Engineer: The target is RNA polymerase subunit sigma-70 from Gammaproteobacteria.

Target sequence: MRDLKERSFNEWLVIESQRGKKDAFNTLIKNWEQRYFLYALNRLKSREAAKDVTQESLISISKGLRKLDDPVTYPKWSFRIVERRCMDWLRKTIREREFIQTQEVLPEIPVRDGIEDKLTVEQLLSKMDSRLASILRLYYLEALTIQEIAEVTNVPSGTVKSRLFYARKMMTKLLEIDHE

Starting minibinder: MTKEELKDQLFMVGLLGFRKWMKKNDKKKVIKFLKSYFEDAFDFSDEIQEKILEIAKNSKDGKQLMKKTIKYLDSL

Folding the sequences together gives this model.
Amino acid sequence: MRDLKERSFNEWLVIESQRGKKDAFNTLIKNWEQRYFLYALNRLKSREAAKDVTQESLISISKGLRKLDDPVTYPKWSFRIVERRCMDWLRKTIREREFIQTQEVLPEIPVRDGIEDKLTVEQLLSKMDSRLASILRLYYLEALTIQEIAEVTNVPSGTVKSRLFYARKMMTKLLEIDHE
Amino acid sequence: MTKEELKDQLFMVGLLGFRKWMKKNDKKKVIKFLKSYFEDAFDFSDEIQEKILEIAKNSKDGKQLMKKTIKYLDSL
């Protein structure tokens, strides 16, 4: 979030939502829901999982919003909730795959729909390693600082910087391939 | 602003312009968005603003906008 007017409006929505104003909370959710969904989609590479995580995250945000000390930190705080839900989903999926693998069940390959036709930046992000795509989104599209991303993703700031470097290179290469 | 910070910010501008182009499919709306962005978000030099706007005017789509922006920032 880089527009000073948008940042001020978001802070106002957070404050009013903390005061119990339902219209402010509905507007806040309307402004952020798609951002959470796209983040989760990058992270999980599954449209269905991203929908589920987004819904669970919105419930957690609703329950925790009154405890948020500084409304200015809402973007970092909310994406940390989404990332935690993504990690919970991944841990559950890994645990189930380990159980299935000991029972010799083959994993299914998910089929993706035509999301690429409408979201070309999203198409490029979908082709990247999930951790690179997620960090690129948080930094360039959501305007989180390196330190904030480190907090959201629970990795050192140096790792965030190196992942951004590789994410930029990957994006550049994908753009070249698409035009050749 | 350092050179590396400038390149990082220009990468962001290219990516946002690319996304806007895909959403609106209207070059004039993308150029209006970029002009508004330069007025509101960061204090870029007039030379840089004019170069990015020139790139947008001469691009046929958002992908080309992004590629030309990357080429420009690599030349800095």

All structures and binding outcomes here are computed, not measured.

What does F11Y do in the binder's first helix?

Analyst: Predicted affinity decreases. Tyrosine adds a hydroxyl to the ring, but neither design settles into a reliable pose, so contacts cannot explain the drop. The starting design remains the template.

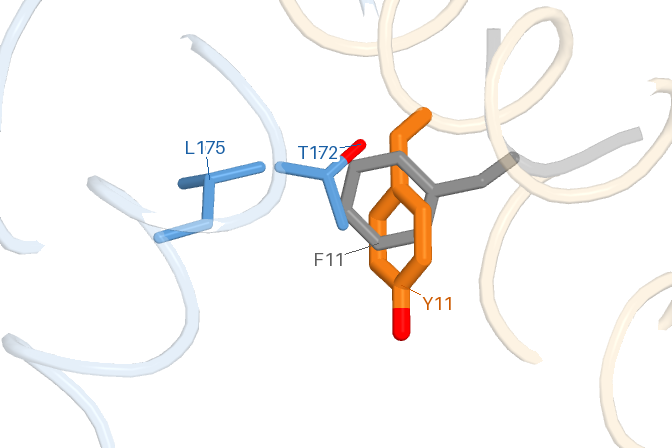
F11Y near target Thr172 and Leu175, with the old binder laid onto the new pose, the old side chain gray, the new one orange and target residues blue. Dashes in these pictures mark polar contacts in a single prediction; only those that persist from model to model count as bonds in the text.

Engineer: And M22N, further along that helix?

Analyst: Computed binding goes up sharply. With Met22 the binder has no dependable placement, whereas Asn22 rests against target Thr120 and hydrogen-bonds to the backbone of Val121. The short amide plausibly anchors the helix there. This candidate becomes the template.

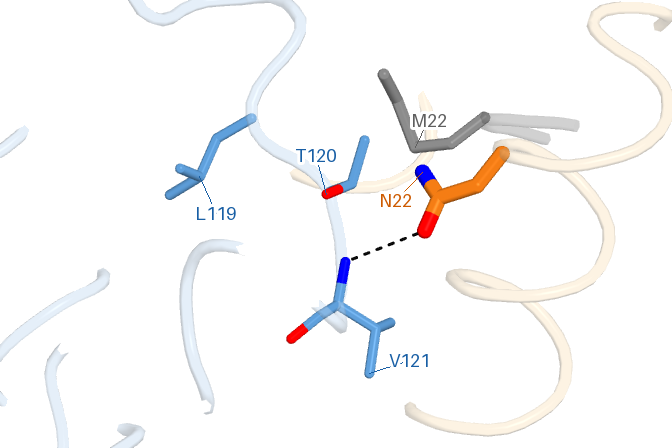
M22N beside target Leu119, Thr120 and Val121.

Engineer: What about D8F with N22Q, both in helix 1?

Analyst: Predicted affinity decreases greatly, and the pose becomes uncertain. In the template, binder Asp8 hydrogen-bonds to target Tyr139 and Tyr140 and forms a salt bridge with Arg168. A phenylalanine side chain can do neither. Gln22 keeps an amide but may be too long for the backbone bond. Either substitution could be responsible, and neither is kept.

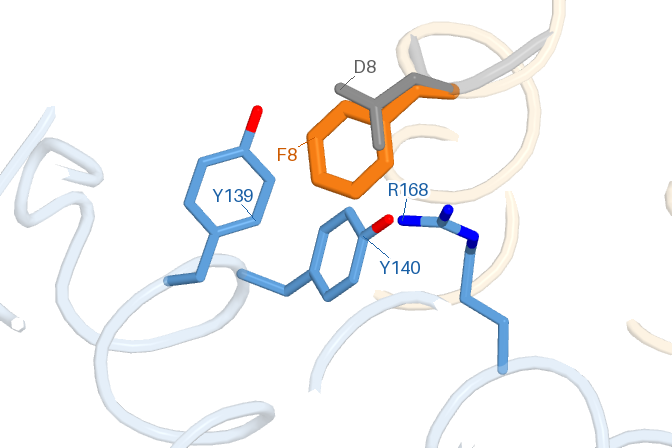
D8F laid onto the earlier pose, with target Tyr139, Tyr140 and Arg168.

Engineer: How do D40N in helix 2 and K63A in helix 4 fare?

Analyst: Computed binding goes up, and both enter the template. Binder position 40 has no steady target contact before or after. Lys63 lies against target Leu119 and forms a salt bridge with Asp178, while Ala63 keeps only Leu119. These contacts don't explain the gain, and neither substitution can be credited alone.

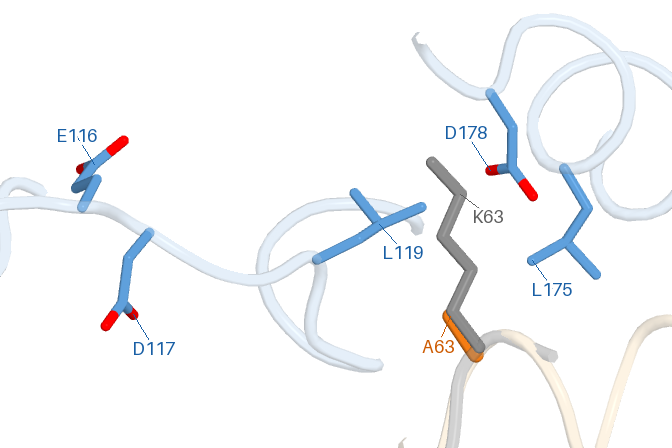
K63A with target Leu119, Leu175 and Asp178.

Engineer: What happens with F18E in helix 1 and D61I in a loop?

Analyst: There is a large decrease in predicted affinity. Binder Phe18 sits against target Leu119, Thr120, Val121 and Leu124, while Asp61 has no consistent partner. The candidate lacks a reliable pose. A charge on that mostly hydrophobic patch is the likelier cause, though D61I may contribute. The template stands.

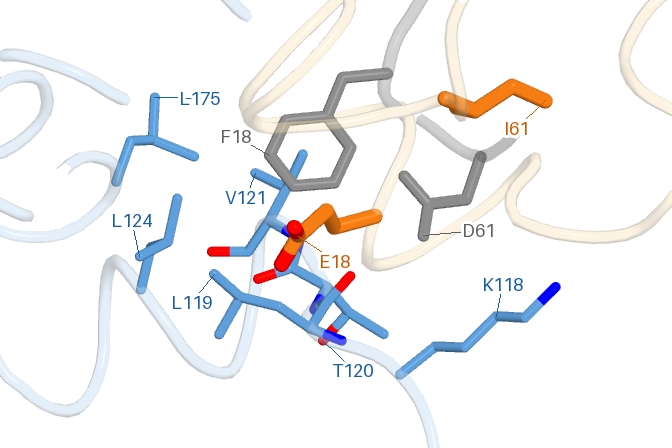
The F18E, D61I candidate laid onto the earlier pose, with target Leu119, Thr120, Val121 and Leu124.

Engineer: And K20E in helix 1 with Y37K in helix 2?

Analyst: Predicted affinity increases. Binder Tyr37 leans on target Arg2, whereas Lys37 forms salt bridges with Asp3 and Glu6. Position 20 has no stable target contact either way. Elsewhere, binder Leu16 gains contact with target Leu141 and binder Phe18 with target Leu175, while binder Arg19 comes near the like-charged target Arg137. The salt bridges probably help, but their effect isn't isolated. Both substitutions carry forward.

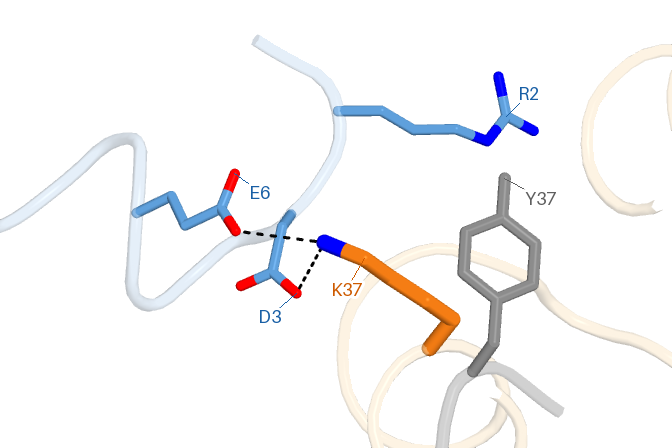
Y37K with target Arg2, Asp3 and Glu6.

Engineer: What does M12G do in helix 1?

Analyst: Computed binding is about the same. Binder Met12 lies against target Arg2 and Tyr140, while glycine only grazes Met1 and Tyr140. Binder Phe42 picks up target Met1, binder Ala41 loses target Arg2, and binder Arg19 is no longer close to target Arg137. These shifts may offset one another. The template keeps Met12.

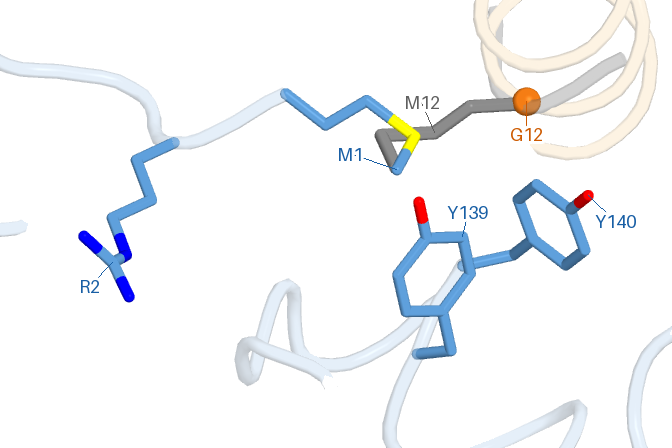
M12G with target Met1, Arg2, Tyr139 and Tyr140.

Engineer: How about R19Q in helix 1 and Q64S in helix 4?

Analyst: Predicted affinity hardly moves. Gln19 removes a positive charge near target Arg137 but loosens the contact with Leu141. Ser64 only brushes target His179, where Gln64 rests firmly. Reduced repulsion may balance reduced packing. Neither is adopted.

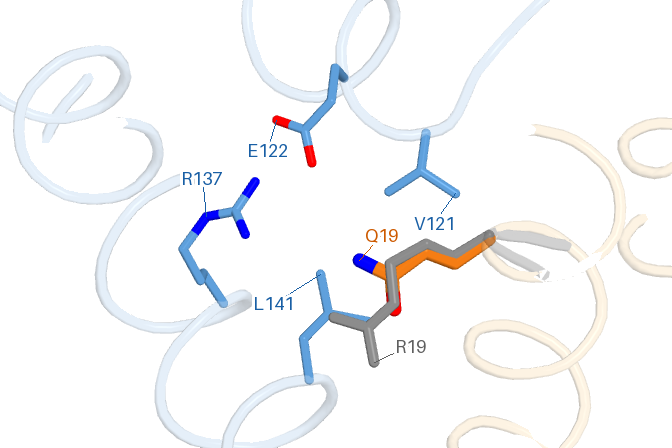
R19Q with target Val121, Glu122, Arg137 and Leu141.

Engineer: And N40Q together with A63F?

Analyst: Computed binding stays level. In the current template, binder Asn40 touches target Lys5 and shares a backbone-to-backbone hydrogen bond with Leu4. Gln40 keeps both, adding contact with Asp3 and a bond to the Lys5 backbone. Phe63 retains target Leu119 and trades His179 for Leu175. However, binder Leu15 loses target Met171 and binder Phe18 loses target Leu175, so the ring may merely redistribute packing. The template is unchanged.

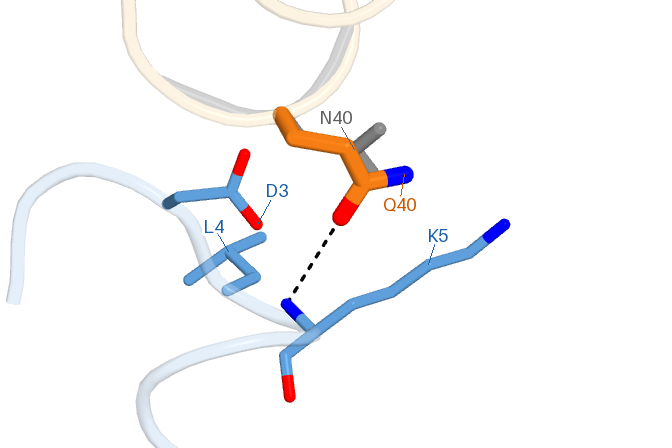
N40Q with target Asp3, Leu4 and Lys5.

Engineer: What comes of F18V with N40I?

Analyst: Computed binding goes down steeply, and no trustworthy pose remains. Valine is hydrophobic, but it is smaller than Phe18, which spans target Leu119 to Leu175 across the patch. Both new residues also branch near the backbone, which helices tend to disfavor, and Ile40 might disturb the bond to target Leu4. Their effects can't be separated, and both are dropped.

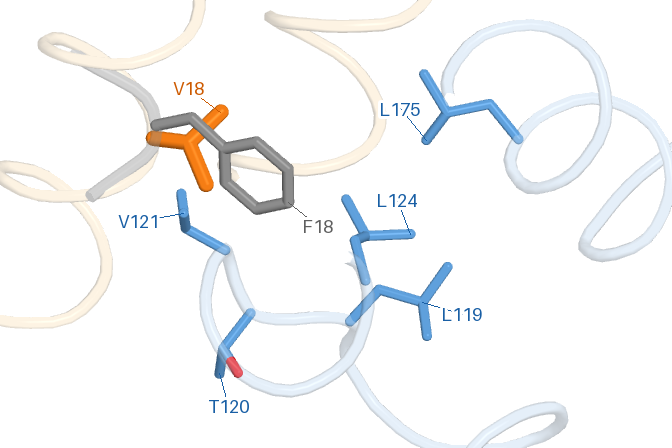
F18V with target Leu119, Val121, Leu124 and Leu175.

Engineer: What about F18Q alone?

Analyst: Predicted affinity is essentially unchanged. Gln18 gives up most of the ring's packing but still touches target Val121 and hydrogen-bonds to the Leu119 backbone. Binder Leu15 loses target Tyr140, and binder Ala63 loses target Leu119. The new bond may compensate, so an aromatic ring appears dispensable here. The template retains Phe18.

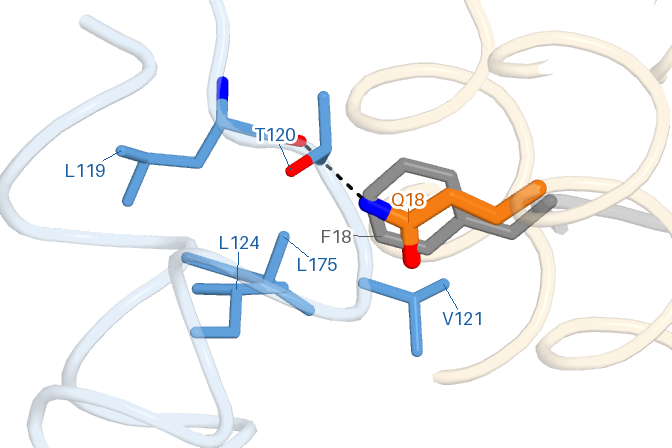
F18Q with target Leu119, Thr120 and Val121.

Engineer: And F18D with I70Y in helix 4?

Analyst: Predicted affinity decreases sharply. Asp18 contacts target Thr120 and Val121 and bonds to the Val121 backbone, while binder Asn22 loses its own bond there. Binder Arg19 leaves target Arg137 and Leu141, and position 70 switches from target Thr172 to Leu175. Together with the Glu18 candidate, this suggests the patch tolerates negative charge poorly, although both candidates carry a second substitution. The template stays.

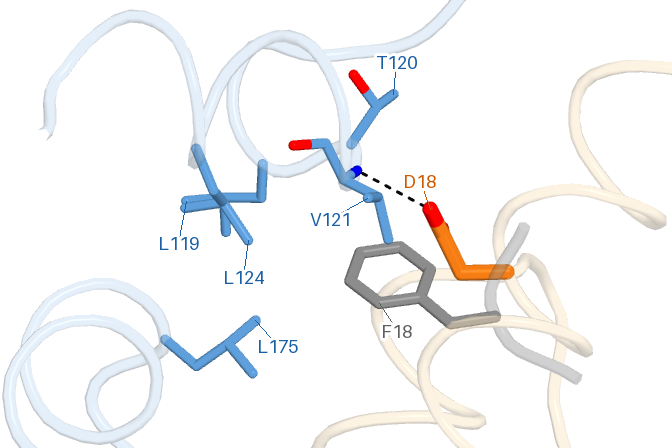
F18D with target Thr120, Val121, Leu124 and Leu175.

Engineer: How does helix 1 take L15R with N22Y?

Analyst: Computed binding goes far down, leaving the placement uncertain. Binder Leu15 nestles among target Val121, Tyr140, Leu141 and Met171, where burying arginine's charge would probably be costly. Tyrosine is also much bulkier than Asn22 and unlikely to reproduce its backbone bond. Either could account for the loss, and neither carries forward.

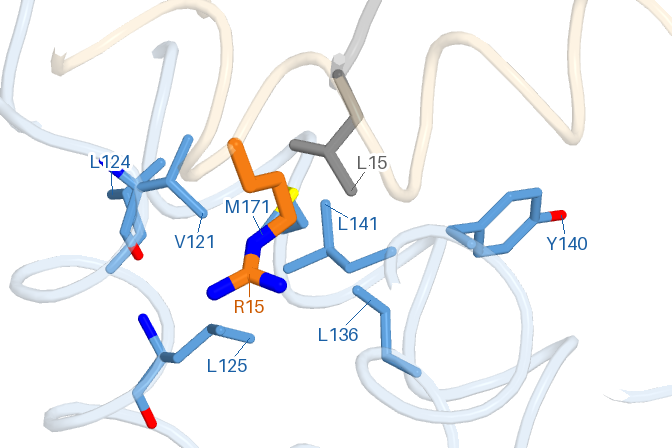
L15R laid onto the earlier pose, with target Val121, Tyr140, Leu141 and Met171.

Engineer: What does N40H do?

Analyst: Predicted affinity holds steady. His40 only skims target Arg2, Asp3 and Leu4, without Asn40's backbone bond to Leu4 or its contact with Lys5. Those interactions therefore seem to contribute little. Asn40 stays in the template.

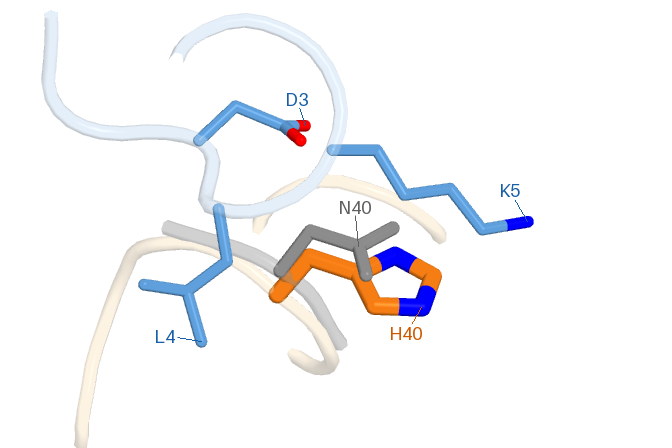
N40H with target Asp3, Leu4 and Lys5.

Engineer: And D8A?

Analyst: Computed binding goes down by a wide margin. Binder Asp8 hydrogen-bonds to and rests against target Tyr139 and Tyr140, whereas alanine scarcely reaches them or Arg168. A new contact between binder Lys67 and target Leu175 doesn't make up the difference. This lone substitution shows that position 8 matters in the predictions, probably through the carboxylate's hydrogen bonds. Asp8 is retained.

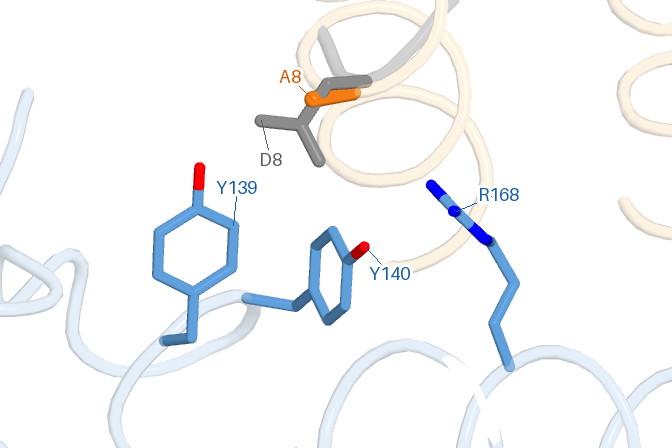
D8A with target Tyr139, Tyr140 and Arg168.

Engineer: Which design is best overall?

Analyst: It is the template carrying K20E, M22N, Y37K, D40N and K63A. Its predicted affinity is far above that of the start, and its interface is modelled with confidence.

Final sequence: MTKEELKDQLFMVGLLGFREWNKKNDKKKVIKFLKSKFENAFDFSDEIQEKILEIAKNSKDGAQLMKKTIKYLDSL

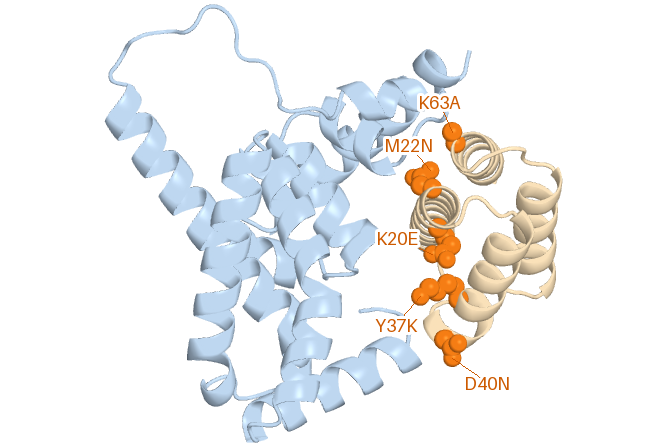
The whole final complex, with the target pale blue, the binder pale orange and side chains that differ from the start as orange spheres.

Engineer: What does this target want from a binder?

Analyst: The predictions favor an interface carried by helix 1, with a hydrophobic middle between two short polar anchors. The anchors have the clearest support: binder Asp8 bonds to target Tyr139 and Tyr140, and binder Asn22 to the target Val121 backbone. Between them, binder Phe11 lies on target Tyr140, Arg168 and Met171, while binder Leu15 and Phe18 cover the nonpolar surface around target Val121. Neutral glutamine serves about as well at position 18.

On helix 2, lysine at position 37 appears to suit target Asp3 and Glu6. Binder positions 12, 19, 40, 63 and 64 seem more forgiving.

The predictions argue against tyrosine at binder position 11, methionine at 22 and removing the carboxylate at 8. Less certainly, because the evidence comes from paired substitutions, they disfavor arginine at 15, an acid or valine at 18, and glutamine or tyrosine in place of Asn22.